Engineer: The target is a DUF2188 domain-containing protein from Sphingomonadaceae, possibly just one domain of it: MVEIIPFRPAALRSAGHRVDVHDFVRIWVVVVWRGRAVLSQREFPEREDAVTYAQQRACELECSLIHHPTCAGGGSH

The starting binder is a nanobody, numbered sequentially along its chain: QVQLQESGGGLVQPGGSLRLSCAASGTDFSLNILGWYRQAPGKERELVASIYIGGFKLYAESVEGRFTISRDNVKNTLYLQMNSLKPEDTAMYYCRDFADLSWGQGTQVTVSS

Backbone model:
Amino acid sequence: MVEIIPFRPAALRSAGHRVDVHDFVRIWVVVVWRGRAVLSQREFPEREDAVTYAQQRACELECSLIHHPTCAGGGSH
Amino acid sequence: QVQLQESGGGLVQPGGSLRLSCAASGTDFSLNILGWYRQAPGKERELVASIYIGGFKLYAESVEGRFTISRDNVKNTLYLQMNSLKPEDTAMYYCRDFADLSWGQGTQVTVSS
Repeated sequence: MVEIIPFRPAALRSAGHRVDVHDFVRIWVVVVWRGRAVLSQREFPEREDAVTYAQQRACELECSLIHHPTCAGGGSH
Repeated sequence: QVQLQESGGGLVQPGGSLRLSCAASGTDFSLNILGWYRQAPGKERELVASIYIGGFKLYAESVEGRFTISRDNVKNTLYLQMNSLKPEDTAMYYCRDFADLSWGQGTQVTVSS
């Protein structure tokens, strides 16, 4: 599970950055935002690649990283 | 401020269908990344379906083949067509513009005999 830090949305989101990871179990989508604008959208077939990319972008932009899981039912243990 | 209003939920028998709607104000859905979540009693909120830049769509494994996400840019409305409904689909359903972290009230879907 990626690091999740709640971000205060109102005034800061119009000027700030956020990284979202959408976890569909077999594919991960990483979205990088500035305010309401999408700076990038990338799809990854491997969780580790998505997490690495997302952590790098969040660190570079000094912003929150938020994980959005699905309940696939076929997860691990 | 973006405001989202979910509707279309209800009580339906197993094997039935429902279409959820999500009307938006304060944003233009045509350029946004959008999705549907659900939360069943005693469970965590889960992402059900998303539609991305370029029209690319993804679905949770549990609903793939049965649910279809779509949007109508003229009406500024997001839809979730739910077919072949099962008791385990019973949940409160929420739509979301992923640019915005706030939640609406949701619409209840109950699948039972």

Where does it sit?

Analyst: On a face made mostly of strands and loops. The target offers aromatic and aliphatic side chains, including His22, Phe24, Val29, Val31 and Trp33, along with the charged Arg18, Arg36 and Glu43. The nanobody meets them with all three CDRs and part of its framework. Every structure and binding effect here is computed, not measured. Each design is compared with the parent, the best one so far.

Engineer: Does the binder lose affinity with Leu101 to Arg, in CDR3?

Analyst: Yes, it is predicted to. Leu101 packs against the target's Arg18, and the substitution puts one positive charge beside another, which probably repels. The framework also loses hydrogen bonds to the target's His68 and Pro69. The starting design remains the parent.

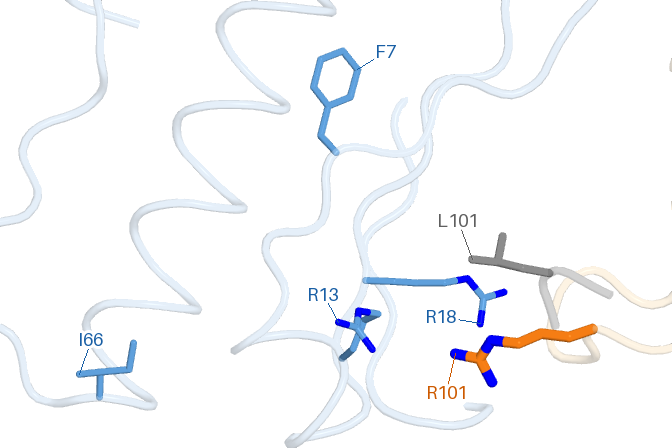
Leu101 to Arg near the target's Arg18 and Ile66, with the old side chain in gray, the new one in orange and target residues in blue. In every panel, a dashed line is a polar contact in that particular model; the discussion ignores those that don't recur across predictions.

Engineer: After Phe56 to Arg, in CDR2, does binding go down?

Analyst: No, predicted binding goes up. Phe56 rests against the target's Glu43 with nothing to offer its negative charge. Arg56 forms a salt bridge with it, the likely source of the gain. This design becomes the parent.

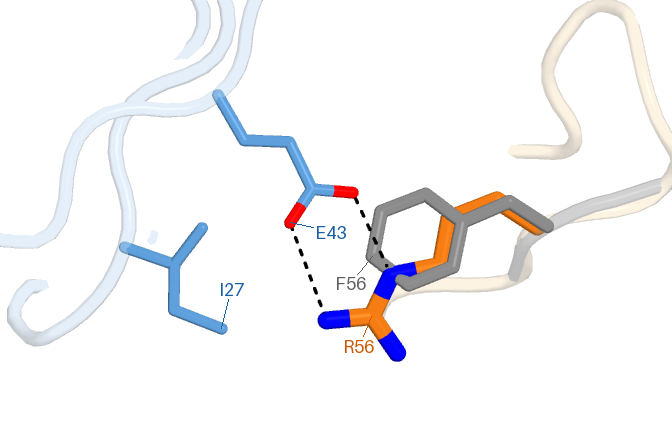
Phe56 to Arg, with the target's Ile27 and Glu43.

Engineer: Is Leu58 to Pro, also in CDR2, better, worse or a tie?

Analyst: Far worse, by prediction. Leu58 lies against the target's Phe24 and Ile27, while proline reaches only Phe24. The binder shifts, and its framework hydrogen bonds rearrange. Proline lacks a backbone NH and restricts the chain, so it may distort this stretch. Leu58 stays.

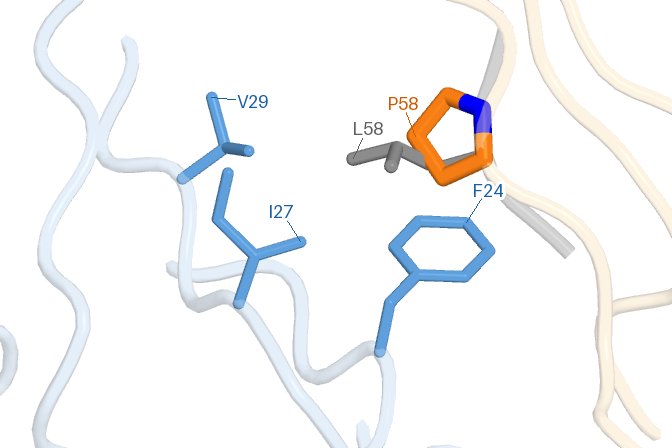
Leu58 to Pro, with the target's Phe24, Ile27 and Val29.

Engineer: Evaluate Tyr52 to Phe in CDR2: better binder, worse binder or equivalent?

Analyst: A better binder, as modelled. Tyr52 hydrogen-bonds to the target's His22 and packs against His22, Val29 and Gln41. Phe52 gives up the bond but keeps that packing and adds Phe24 and Val31. Without the hydroxyl, the ring seems to settle more fully into a largely nonpolar patch. The new parent carries Arg56 and Phe52.

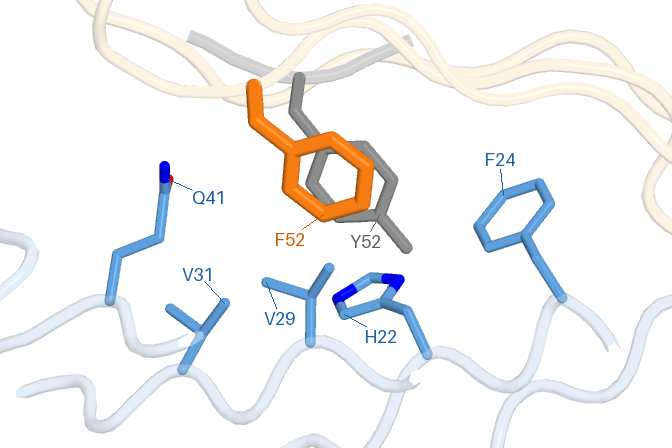
Tyr52 to Phe among the target's His22, Phe24, Val29, Val31 and Gln41.

Engineer: How would Leu58 to Pro change the interaction on this parent?

Analyst: It is predicted to weaken it greatly. Here leucine and proline both touch the target's Phe24, so the contacts don't explain the loss. A backbone problem would fit both proline results. The parent is unchanged.

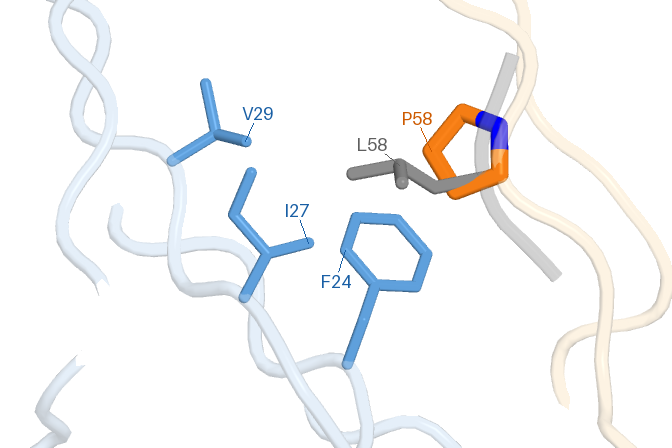
Leu58 to Pro on the Phe52 parent, with the target's Phe24, Ile27 and Val29.

Engineer: Is Phe98 to Met, in CDR3, bad news for binding?

Analyst: Yes, the prediction is worse. Phe98 packs against the target's His22 and His68, and its backbone hydrogen-bonds to Arg18. Methionine keeps that bond and His22 but loses His68, and some framework packing goes too. A flat ring probably spans the histidines better than a flexible chain. Phe98 stays.

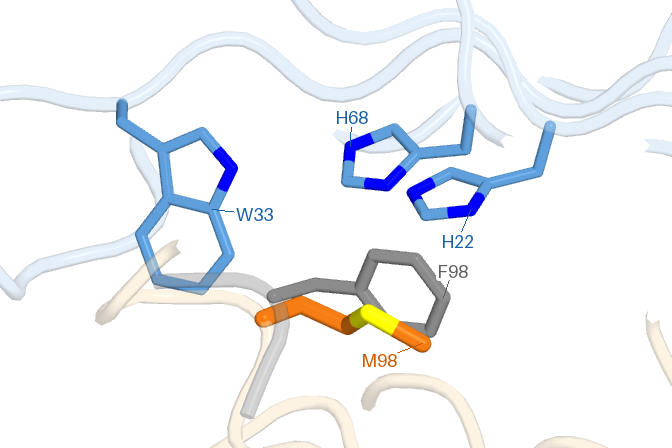
Phe98 to Met, with the old binder laid onto the new pose and the target's His22, Trp33 and His68.

Engineer: Is affinity lost with Ile53 to Thr in CDR2 plus Asp100 to Glu in CDR3?

Analyst: No, predicted affinity is about the same. Thr53 keeps the packing against the target's Val38 and the backbone bond to Gln41, and trades packing against Gln41 for another hydrogen bond. Glu100 keeps the salt bridge to the target's Arg36 and adds some packing. Both may be neutral, or they may offset each other. Neither is carried forward.

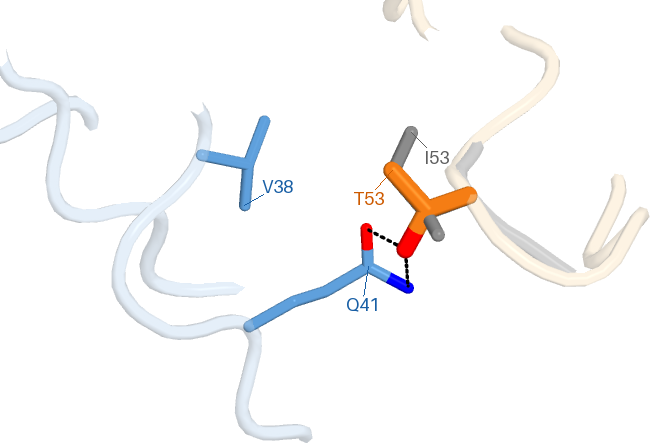
Ile53 to Thr, with the target's Val38 and Gln41.

Engineer: Does binding go down after Phe52 to Arg together with Arg96 to Val, in CDR3?

Analyst: Yes, it is predicted to fall sharply, and the binder has no reliable placement. In the parent, Arg96 only grazes the target's His68, whereas Phe52 fills the nonpolar patch. Putting a charge into that patch is the likelier culprit, though the two effects can't be separated. Both substitutions are dropped.

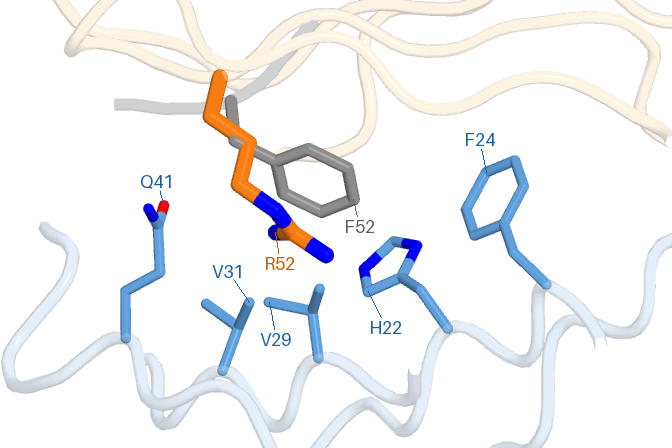
Phe52 to Arg, with the variant laid onto the parent's pose among the target's His22, Phe24, Val29, Val31 and Gln41.

Engineer: How does Phe52 to Leu rate: better, worse or a tie?

Analyst: Far worse in the prediction. Leucine still touches the target's Phe24 and Gln41 but loses His22, Val29 and Val31, and framework packing against His68 and Thr70 falls away. Being hydrophobic is apparently not enough without the ring's reach and flat face. Phe52 stays.

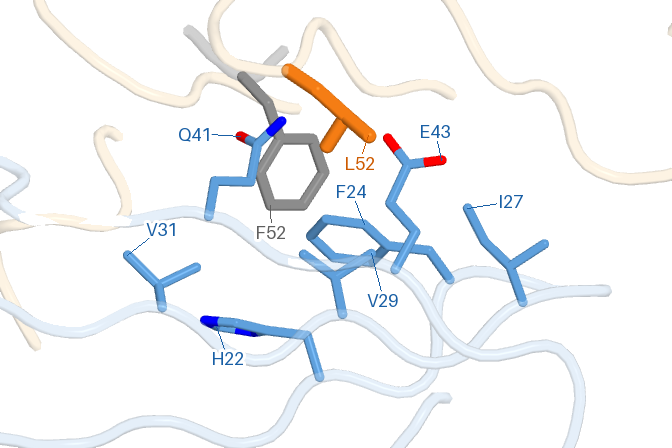
Phe52 to Leu, with target residues including His22, Phe24, Val29, Val31 and Gln41.

Engineer: And Phe52 to Ala: a better, worse or equivalent binder?

Analyst: A much worse binder, as computed, with no dependable pose from which to read contacts. A methyl group would presumably leave empty most of the space the ring occupies. The parent stands.

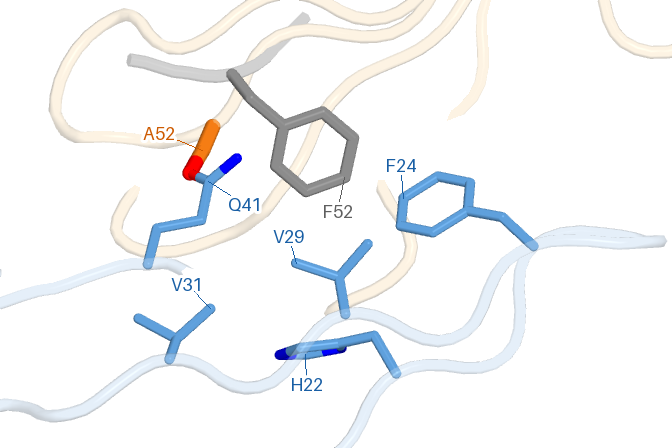
Phe52 to Ala, with the target's His22, Phe24, Val29, Val31 and Gln41.

Engineer: What would Leu58 to Tyr do to the interaction?

Analyst: It is expected to weaken it. Tyrosine keeps leucine's contact with the target's Phe24, adds Ile27 and Val29, and hydrogen-bonds to Glu43. Elsewhere, though, the binder's Leu47 comes off the target's His68, and its Ala60 off Thr70. The bulkier ring may gain locally at the framework's expense. Leu58 stays.

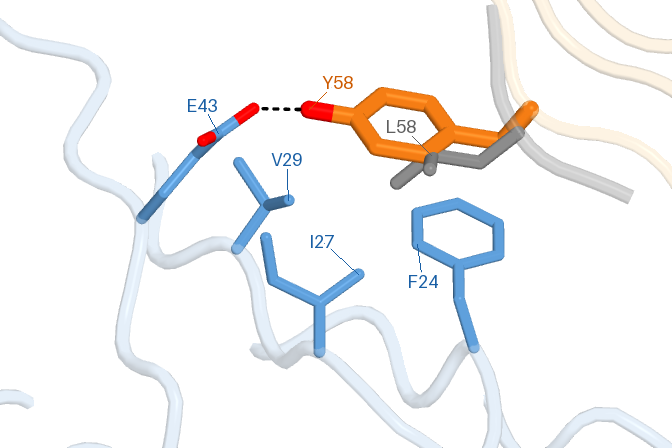
Leu58 to Tyr, with the target's Phe24, Ile27, Val29 and Glu43.

Engineer: Is it bad news to combine Gly55 to Asp in CDR2 with Phe98 to Tyr?

Analyst: No, it's good news for predicted binding. Position 55 has no lasting target contact before or after. Tyr98 keeps the packing against the target's His22 and His68 and the backbone bond to Arg18. The visible change is in CDR1: Ser30 and Asn32 form hydrogen bonds to the target's Arg36, replacing the one from Thr27, and Asn32 packs against the target's Trp33. That may explain the gain, but neither substitution can be credited alone. Both enter the parent.

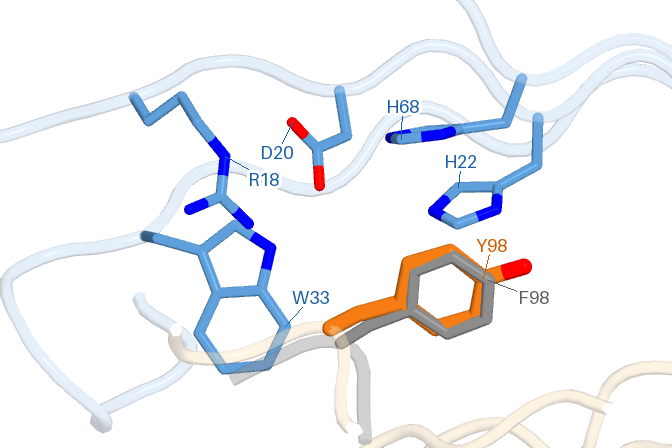
Phe98 to Tyr, with the target's Arg18, Asp20, His22, Trp33 and His68.

Engineer: Does the design with Ile33 to Leu, in CDR1, and Phe52 to Leu lose affinity?

Analyst: Yes, a large loss is predicted. Leu33 keeps the target's Val31 and Trp33 but misses Val38, and Leu52 misses His22 and Val31. The pose moves, and the CDR1 bonds to Arg36 break. Leu52 alone does badly on the previous parent, so this says little about Leu33. Neither is kept.

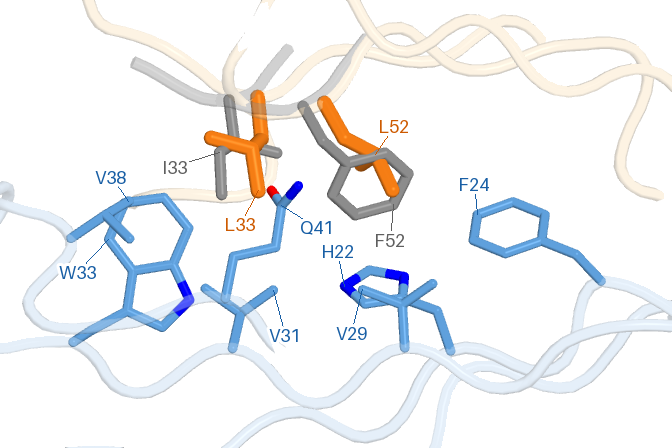
Phe52 to Leu and Ile33 to Leu, with target residues including His22, Phe24, Val31, Trp33 and Val38.

Engineer: After Tyr59 to Met in CDR2 and Leu101 to Gln, does binding drop?

Analyst: Yes, modelled binding drops. Position 59 only brushes the target's Phe24 either way, and Gln101 still packs against Arg18. In CDR1, Ser30 and Asn32 let go of the target's Arg36 while Thr27 regains it. A polar side chain may suit position 101 less well, but either substitution could be responsible. The parent is unchanged.

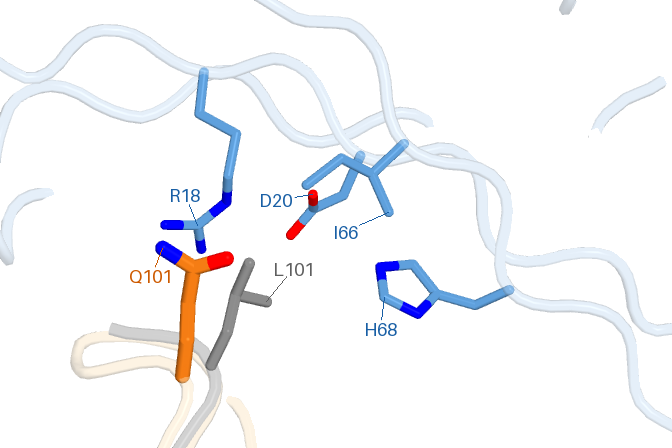
Leu101 to Gln, with the target's Arg18, Asp20, Ile66 and His68.

Engineer: Better, worse or a tie for Phe52 to Trp?

Analyst: Predicted to be far worse. Tryptophan touches the same target residues as phenylalanine, so its own contacts don't account for that. However, Ser30 and Asn32 lose their bonds to the target's Arg36, and Asn32 leaves Val38. The larger ring may not fit without disturbing CDR1. Phe52 stays.

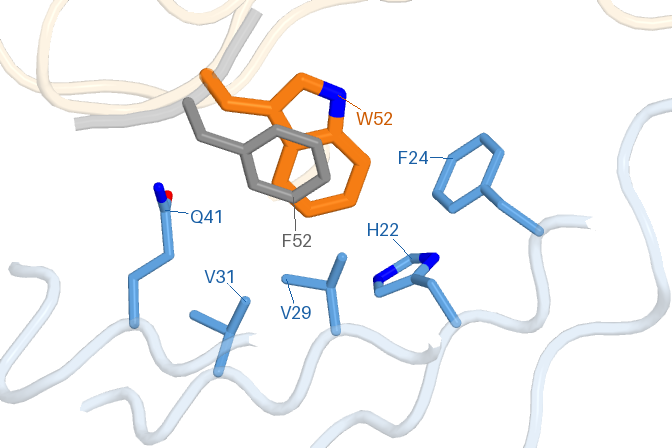
Phe52 to Trp among the target's His22, Phe24, Val29, Val31 and Gln41.

Engineer: Evaluate Leu101 to Ser: better, worse or equivalent?

Analyst: A worse predicted binder. Serine hardly reaches the target's Arg18, and the Ser30 and Asn32 bonds to Arg36 again give way to the one from Thr27. Taken with the arginine and glutamine designs, this suggests that position 101 benefits from a nonpolar side chain long enough to lie along Arg18. Leu101 stays.

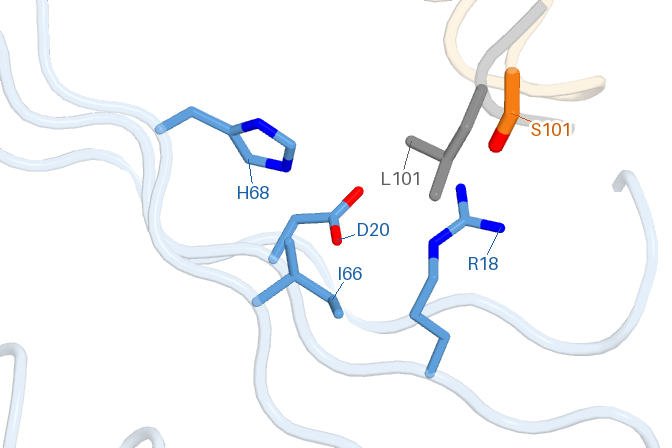
Leu101 to Ser, with the target's Arg18, Asp20, Ile66 and His68.

Engineer: How would Asp100 to Arg change the interaction?

Analyst: It is predicted to make little difference. The salt bridge to the target's Arg36 is replaced by packing between like charges, and the binder's Asp97 and Ser30 lose their links to Arg36 as well. Those contacts would suggest a loss, so they don't explain the tie. The parent keeps Asp100.

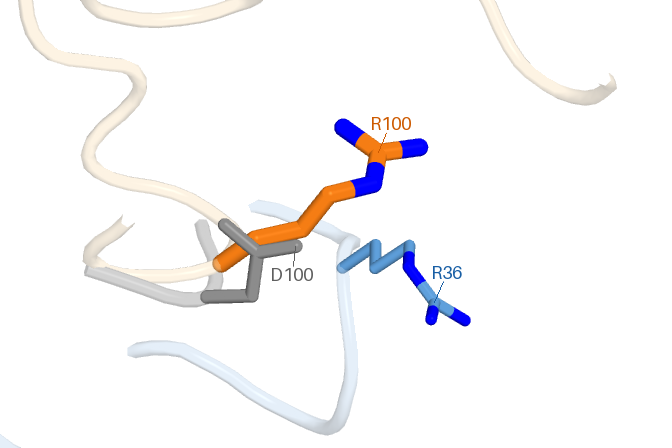
Asp100 to Arg beside the target's Arg36.

Engineer: Which design is best overall?

Analyst: The one carrying Tyr52 to Phe, Gly55 to Asp, Phe56 to Arg and Phe98 to Tyr. It is predicted to bind far better than the start, with a confidently modelled interface. Its sequence is: QVQLQESGGGLVQPGGSLRLSCAASGTDFSLNILGWYRQAPGKERELVASIFIGDRKLYAESVEGRFTISRDNVKNTLYLQMNSLKPEDTAMYYCRDYADLSWGQGTQVTVSS

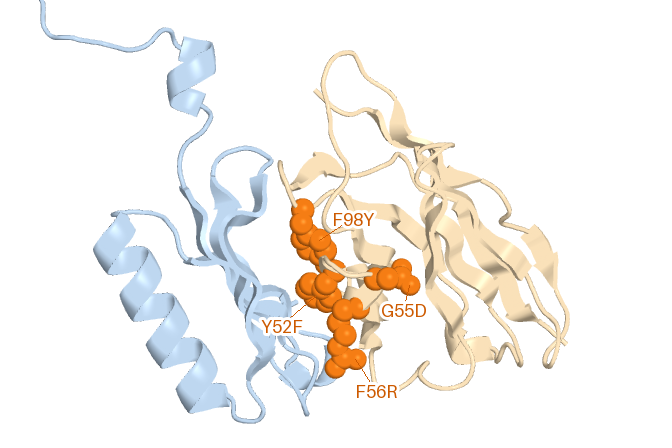
The whole final complex, with the target in pale blue, the binder in pale orange and side chains that differ from the start as orange spheres.

Engineer: What does this target want from a binder?

Analyst: Above all, the predictions favor phenylalanine at binder position 52, against the target's His22, Phe24, Val29, Val31 and Gln41. Tyrosine does less well there, and leucine, alanine and tryptophan do far worse. They also favor Arg56 paired with the target's Glu43, an aromatic ring at 98 across His22 and His68, leucine at 58 against Phe24, and leucine at 101 along Arg18.

The best design also has CDR1 holding the target's Trp33 and Arg36, and framework packing near Thr70, contacts that often slip in weaker designs. Position 100 appears tolerant, even of reversed charge. The predictions argue against proline or tyrosine at 58, a positive or small polar side chain at 101, and accepting extra local contacts that cost the binder its hold elsewhere.